Substitutions in a minibinder against a Holdemania ComF family protein

This site on the ComF family protein from Holdemania posed a mixed chemical problem. It consisted largely of loops, where prolines and aliphatic side chains lay among charged residues and exposed backbone, so a binder had to cover nonpolar surface while accommodating polar groups.

Target sequence: MMFVDDSLCGVCRSQLTPVSHQVKLGGLTVRGLVVYDEAFMKMLVQYKECMDEALQDVFLQPWRDRLRRRYRHFTLVPMPSSRAKREKRGFDTISQLFSGLRLPIVELLEKTEDYVQQGSAFQRQQAASHIRLIPGAPIPDGKLLLIDDVLTTGSTLNAAHALLPAADQALVLAVNQRFLPPSFAPFRKLRCQKSAE

Starting 80-residue minibinder: MSIIVRRLQRDTVRVTVRLDGRTFSAYGPLMRRRGRLQVAFYARGRSWVVEIISPRRARLFVRRDGRYVRIARGPLRLIN

Predicted starting complex, target first:
Amino acid sequence: MMFVDDSLCGVCRSQLTPVSHQVKLGGLTVRGLVVYDEAFMKMLVQYKECMDEALQDVFLQPWRDRLRRRYRHFTLVPMPSSRAKREKRGFDTISQLFSGLRLPIVELLEKTEDYVQQGSAFQRQQAASHIRLIPGAPIPDGKLLLIDDVLTTGSTLNAAHALLPAADQALVLAVNQRFLPPSFAPFRKLRCQKSAE
Amino acid sequence: MSIIVRRLQRDTVRVTVRLDGRTFSAYGPLMRRRGRLQVAFYARGRSWVVEIISPRRARLFVRRDGRYVRIARGPLRLIN
Repeated sequence: MMFVDDSLCGVCRSQLTPVSHQVKLGGLTVRGLVVYDEAFMKMLVQYKECMDEALQDVFLQPWRDRLRRRYRHFTLVPMPSSRAKREKRGFDTISQLFSGLRLPIVELLEKTEDYVQQGSAFQRQQAASHIRLIPGAPIPDGKLLLIDDVLTTGSTLNAAHALLPAADQALVLAVNQRFLPPSFAPFRKLRCQKSAE
Repeated sequence: MSIIVRRLQRDTVRVTVRLDGRTFSAYGPLMRRRGRLQVAFYARGRSWVVEIISPRRARLFVRRDGRYVRIARGPLRLIN
């Protein structure tokens, strides 16, 4: 009887396609680790549904030491989740996904939807940007690294960069294929034809 | 409540907090704001700030309901 669970990172990770690619998104440079594909989506959904802290390092393990060295002088700034989701889970999913790097994490951003229902006219205008700076949050002097799970359109990361212009680098787990060079696409690796399948 | 701040690098510290019989640690940036040192960090699913009042005293804040609330003060130990 095989005992296999998503906690067996080797099995799940073999279905992911590593990319380790940098994407230029306006003034922001985004590094991604894997392709955002169906295998990644299934793995991320299961991680979020299980809320299992033992799986927190499942996505970063192959790159953990290199990323820790690369970003050793950075403070990580997570893209915000809604207040309701954070209270339901008891933790911030993005912060947990990157906690294995053992780097500083500081929440500086929040979703405007958590605030709009009570807000003034100015705060209602801010809701159009989807995120804002947390009032009174202490902004570190050093280097900031924006972190998120997926680069899909980049709208949230662009908004965060606009609020924190000194944060010109981001790290995500997965990158949408639209941002990858044509020579590195999953369909291209099939077309390249491995003679020994 | 007591707090230990250990300097790891020029601008990064490890903060250890003893609060209500529990001890927890995290990494955070050391910052200077209006003449006082602060450390912001994430631990136990929440955001915290330690404000250093003097070499031996600190205040502890936790983020609740979208804002930081002072919840304790006590002895501080700084370690190089």

Every structure, and every gain, loss or tie described here, was computed rather than measured. Each variant was made by substituting binder residues in the incumbent, the best design up to that point.

The first variant carried Met31→Phe in strand 3, where methionine had rested against target Pro138 and Pro140. After this substitution, the binder was predicted to bind about as before, and the starting design stayed. Phenylalanine covered the same prolines, suggesting that either nonpolar side chain suited them.

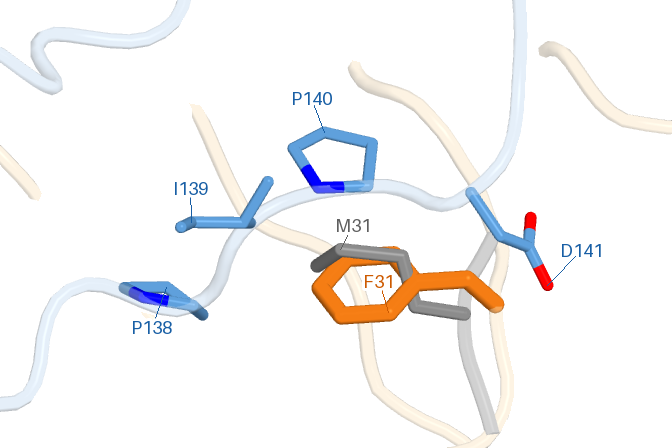
Met31→Phe beside target Pro138 to Asp141, with the old side chain gray, the new one orange and target residues blue. In every panel, a dashed line is a polar contact in that particular model; a bond that most other predictions lack is treated as absent in the text.

Variant 2 combined Thr12→Met in strand 2 with Arg33→Gln in strand 3. Threonine had grazed target Pro104, and arginine had lain against target Pro138. Modeling suggested that the pair greatly loosened binding, and it was dropped. The binder could not be placed reliably, leaving no contacts to explain the loss.

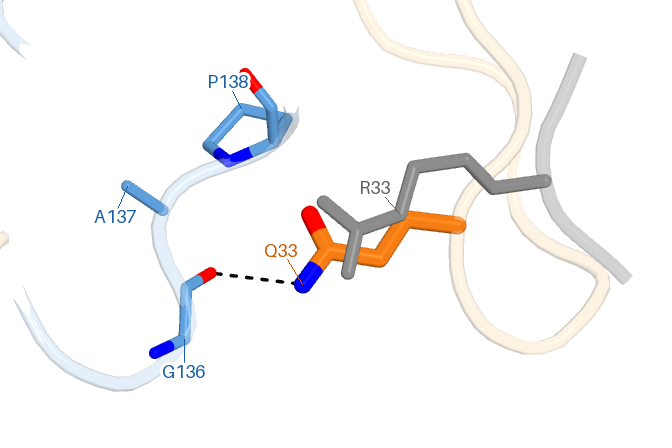
Arg33→Gln near target Gly136, Ala137 and Pro138.

Variant 3 made Tyr27→Gly in strand 3, where the ring had leaned on target Arg102 and Pro104. It was predicted to be a far worse binder than the incumbent and was discarded. No dependable pose emerged. Glycine probably gave up the ring's packing and may also have destabilized the strand.

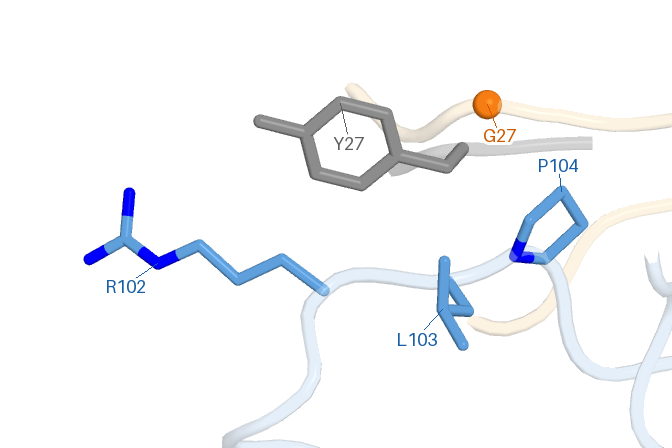
Tyr27→Gly near target Arg102, Leu103 and Pro104.

Variant 4 joined Thr12→Gln, Met31→Phe and Arg33→Gln. Threonine had brushed target Pro104, methionine had covered target Pro138 and Pro140, and arginine had also met Pro138. The computed affinity came out ahead, making this the incumbent. Binder Gln12 hydrogen-bonded to the backbone of target Arg72 and packed against Pro104. The phenylalanine added target Ile139, while binder Gln33 made only glancing contact. The longer reach of an amide at position 12 plausibly helped, although its contribution was not isolated.

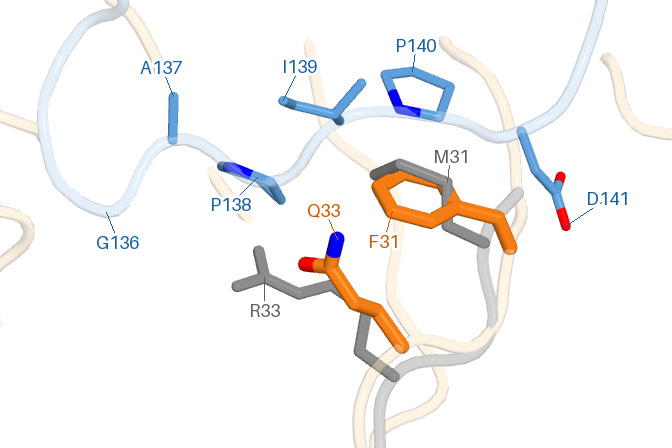
Met31→Phe and Arg33→Gln along target Gly136 to Asp141.

Variant 5 carried Gln12→Thr, Pro29→Phe and Phe31→Met. The proline, in strand 3, had touched target Thr75, Val106 and Pro140, and the other residues had held the contacts just described. After these substitutions, the binder was expected to bind more loosely, so the incumbent stood. Threonine lacked the backbone bond, methionine lost target Ile139, and the new ring met target Pro104, Pro140 and Gly142. Any of these changes could have contributed.

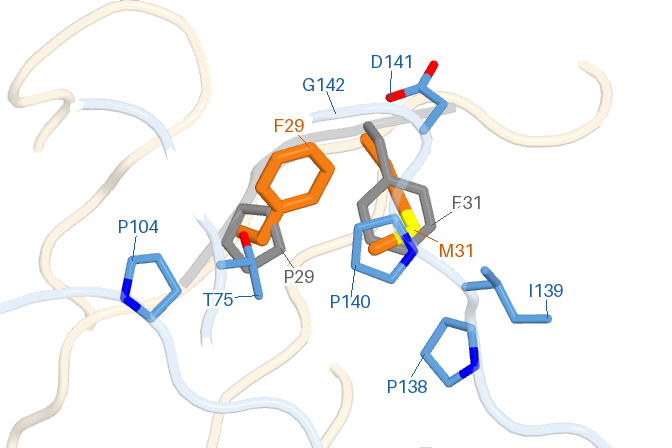
Pro29→Phe and Phe31→Met near target Thr75, Pro104 and Pro138 to Gly142.

Variant 6 paired Gln12→Thr with Pro29→Met, replacing the amide bonded to target Arg72 and the ring on target Thr75, Val106 and Pro140. The modeled complex suggested much looser binding, and neither was kept. Methionine traded target Val106 for Pro104, the backbone bond vanished, and binder Phe31 slipped off target Ile139. Lost hydrogen bonding and disturbed packing may have acted together.

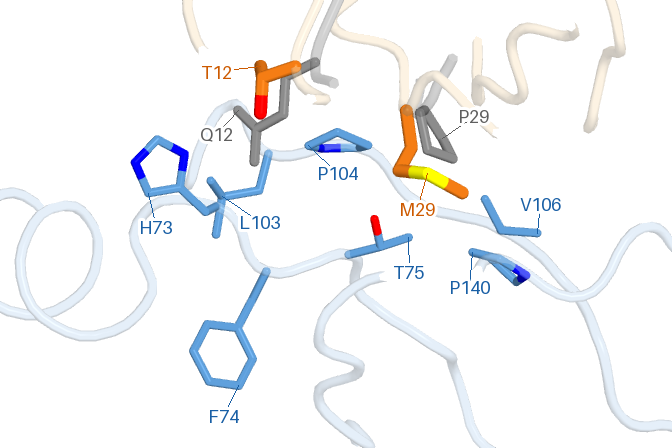
Pro29→Met and Gln12→Thr near target Thr75, Pro104, Val106 and Pro140.

Variant 7 introduced Arg10→Leu and Tyr27→Glu. The loop arginine had packed against and hydrogen-bonded to target His73, and the tyrosine had covered target Arg102 and Pro104. This was a far worse binder by prediction and was set aside. No trustworthy complex was obtained, but a loss alongside a second replacement of binder Tyr27 was consistent with that ring mattering.

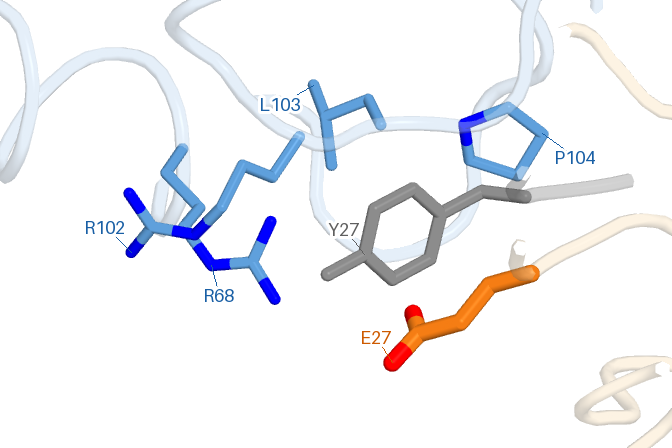
Tyr27→Glu near target Arg68 and Arg102 to Pro104.

Variant 8 made Gln9→Arg in strand 1, where glutamine had hydrogen-bonded to the backbone of target Arg72. Its predicted affinity came out ahead, and it became the incumbent. The new arginine packed against Arg72 instead, binder Tyr68 reached target Ala137, and binder Arg10 stopped packing against target His73. These small shifts did not clearly explain the gain.

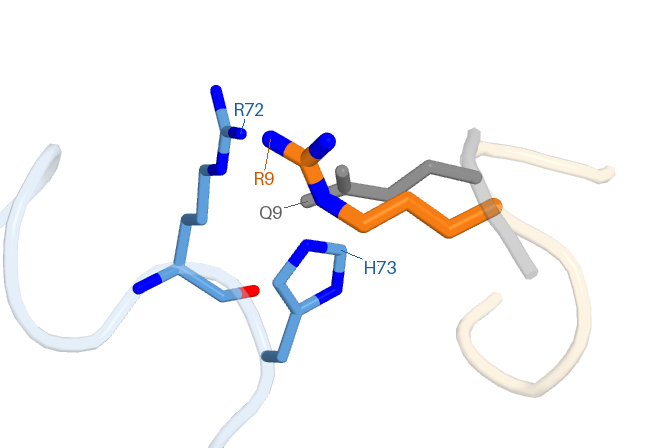
Gln9→Arg beside target Arg72 and His73.

Variant 9 changed strand 4 with Phe41→His and Tyr42→Ala. Phenylalanine had only skimmed target Ile105. Tyrosine had lain across target Asp92, Ser95, Ile105 and Glu107, hydrogen-bonding to the Asp92 backbone and pairing its main chain with that of Ile105. After the substitutions, the binder was predicted to bind far more loosely, and both were rejected. Its placement was uncertain, though removing so well connected a ring seemed a likely cause.

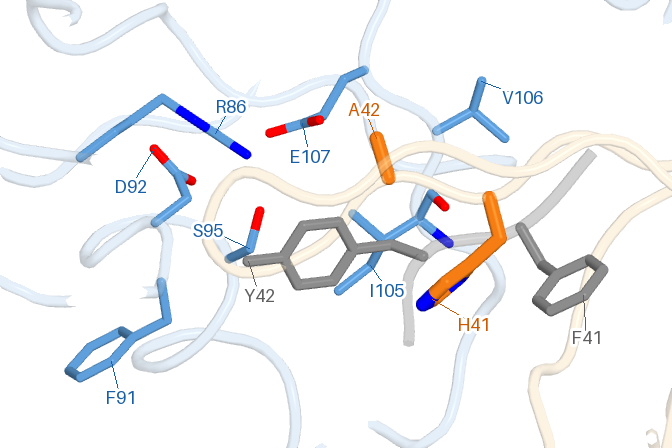
Tyr42→Ala and Phe41→His, laid onto the earlier design's pose, near target Asp92, Ser95, Ile105 and Glu107.

Variant 10 carried Gln12→Phe, Pro29→Phe and Tyr42→Phe. Glutamine had by then bonded to the backbone of target Arg72 and Phe74, proline had touched target Thr75, Pro104, Val106 and Pro140, and tyrosine had bonded to target Asp92. The model suggested much weaker binding, leaving the incumbent in place. The pose shifted, those hydrogen bonds disappeared, and binder Phe29 retained only target Pro140. Phenylalanine's lack of a polar group may have contributed, as may the added bulk.

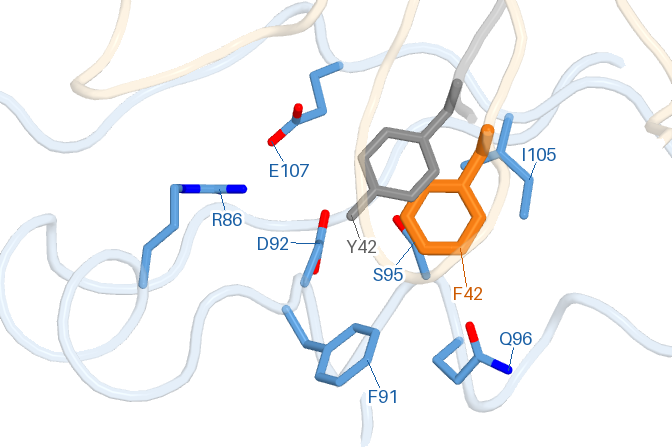
Tyr42→Phe among target Asp92, Ser95, Gln96 and Ile105.

Variant 11 made Arg70→Gln in strand 7, at a residue with no persistent target contact. It was predicted to be about as good a binder as the incumbent and was not adopted. Glutamine also stayed clear of the target, which probably accounted for the tie.

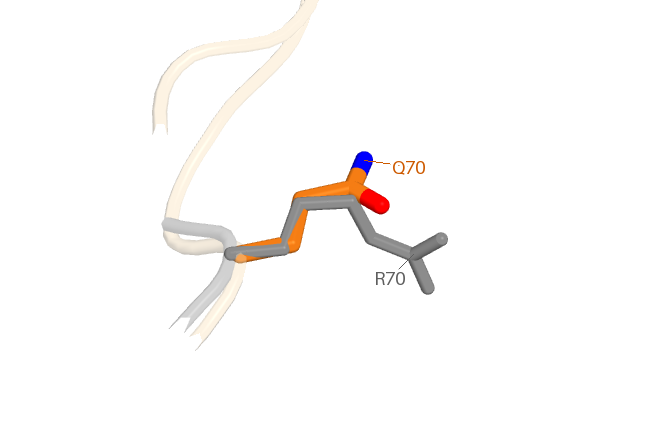
Arg70→Gln, with no target residue near enough to draw.

Variant 12 combined Asp11→Asn with Pro29→Ala. The loop aspartate had grazed target Gly142, and the proline had sat against target Thr75, Pro104, Val106 and Pro140. The computed affinity came out ahead, and both were carried forward. Asparagine hydrogen-bonded to the backbone of target Asp141, and alanine kept the proline's partners except Val106. Binder Leu30 paired its backbone with target Asp141, and binder Gln33 bonded to the backbone of target Gly136. Removing a negative charge may have eased the approach to Asp141, while replacing proline may have let the strand settle closer.

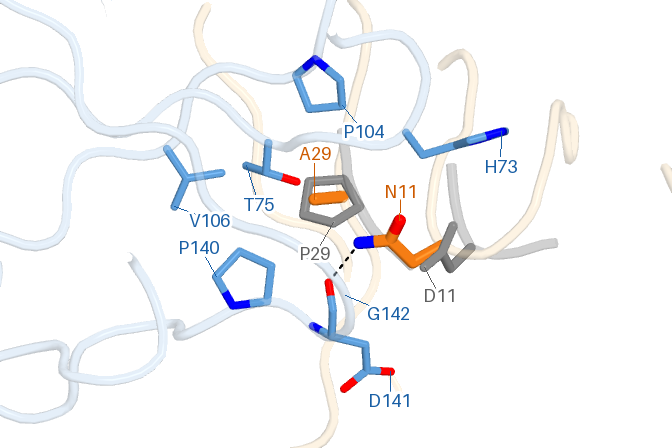
Pro29→Ala and Asp11→Asn near target Thr75, Pro104 and Pro140 to Gly142.

Variant 13 brought Ala29→Phe, Gln33→Arg and Tyr42→Phe. Alanine had touched target Thr75, Pro104 and Pro140, glutamine the backbone of target Gly136 and Ala137, and tyrosine target Asp92, Ser95 and Ile105. Afterward the binder was expected to bind about as before, so the incumbent remained. Binder Phe29 traded target Pro104 for Val106 and Pro138, Arg33 kept the bond to target Gly136, and Phe42 packed without hydrogen bonds. New packing perhaps offset the lost bonds, including that of binder Leu30.

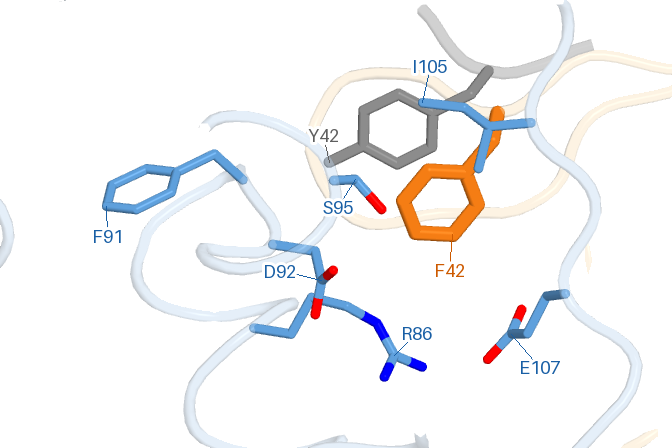
Tyr42→Phe among target Asp92, Ser95, Ile105 and Glu107.

Variant 14 carried Gln12→Thr, Ala29→Arg and Ala40→Val. Glutamine had held the backbone of target Arg72 and Phe74, Ala29 had met target Thr75, Pro104 and Pro140, and Ala40 in strand 4 had met target Val106 and Pro138. The modeled complex suggested far looser binding, and the set was dropped. Arginine hydrogen-bonded to target Thr75 and formed a salt bridge with target Asp141, but the bonds from binder positions 11, 12 and 30 were gone. The new polar contacts apparently could not compensate.

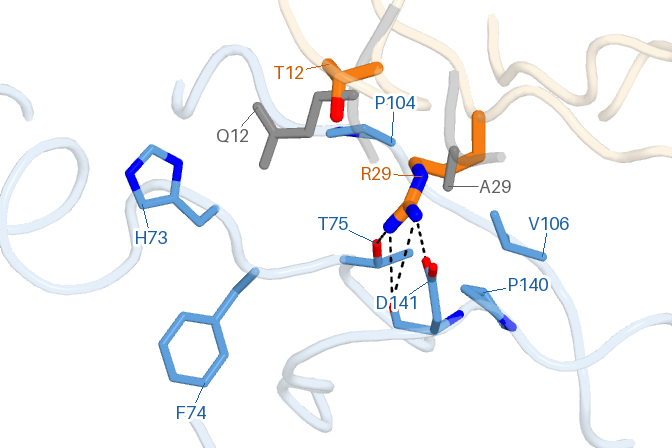
Ala29→Arg and Gln12→Thr near target Phe74, Thr75, Pro104 and Asp141.

Variant 15 combined Arg9→Glu, Gln12→Thr and Ala29→Arg. Binder Arg9 had rested on target His73, and the other residues had held the contacts given above. This was predicted to be a far worse binder than the incumbent and was not kept. Glutamate formed a salt bridge with target Arg72, and the new arginine bonded to target Phe74 and Thr75. However, binder positions 11 and 12 again lost their bonds to target backbone, a plausible shared cause.

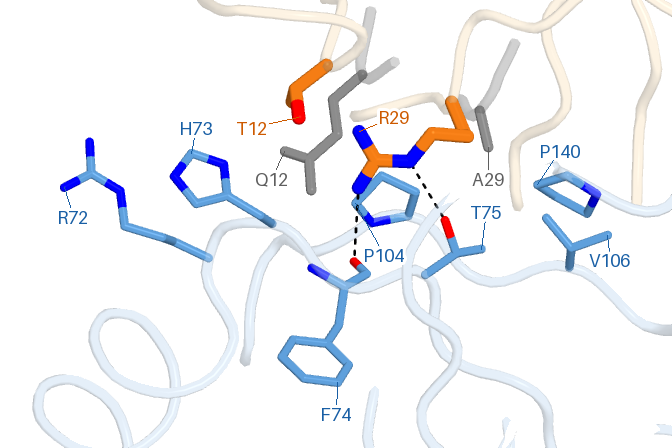
Ala29→Arg and Gln12→Thr near target Arg72 to Thr75, Pro104 and Pro140.

The best design was variant 12, which had accumulated Gln9→Arg, Asp11→Asn, Thr12→Gln, Pro29→Ala, Met31→Phe and Arg33→Gln. It was predicted to bind far better than the start, with a confidently modeled interface.

Final sequence: MSIIVRRLRRNQVRVTVRLDGRTFSAYGALFRQRGRLQVAFYARGRSWVVEIISPRRARLFVRRDGRYVRIARGPLRLIN

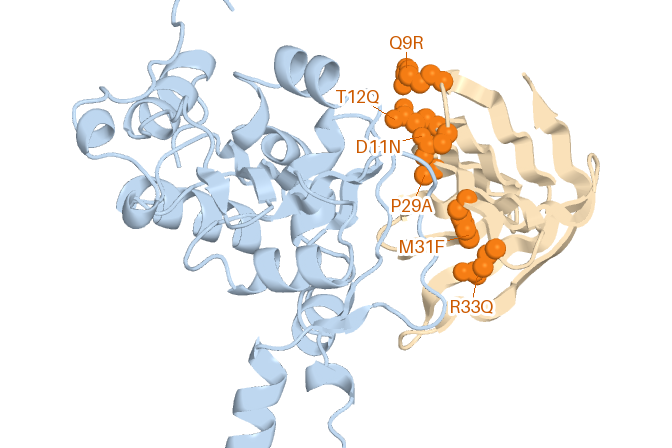
The final complex, with the target pale blue, the binder pale orange and side chains that differ from the start as orange spheres.

The predictions favored neutral amides facing the target's exposed backbone: binder Gln12 at target Arg72 and Phe74, Asn11 at target Asp141, and, less strictly, Gln33 at target Gly136 and Ala137. They also favored aromatic packing, with binder Tyr27 over target Arg102 to Pro104 and Tyr42 against target Asp92, Ser95 and Ile105, where phenylalanine was tolerated in one combination. A nonpolar residue at binder position 31 suited target Pro138 and Pro140, and arginine was preferred to glutamine at position 9. Alanine served at position 29, although phenylalanine also fitted in a variant that retained Gln12.

The predictions argued against removing the rings at binder positions 27 and 42, and against trading hydrogen bonds to target backbone for salt bridges. Every variant that replaced Gln12 had weaker predicted binding, but each also changed position 29, so those effects remained entangled.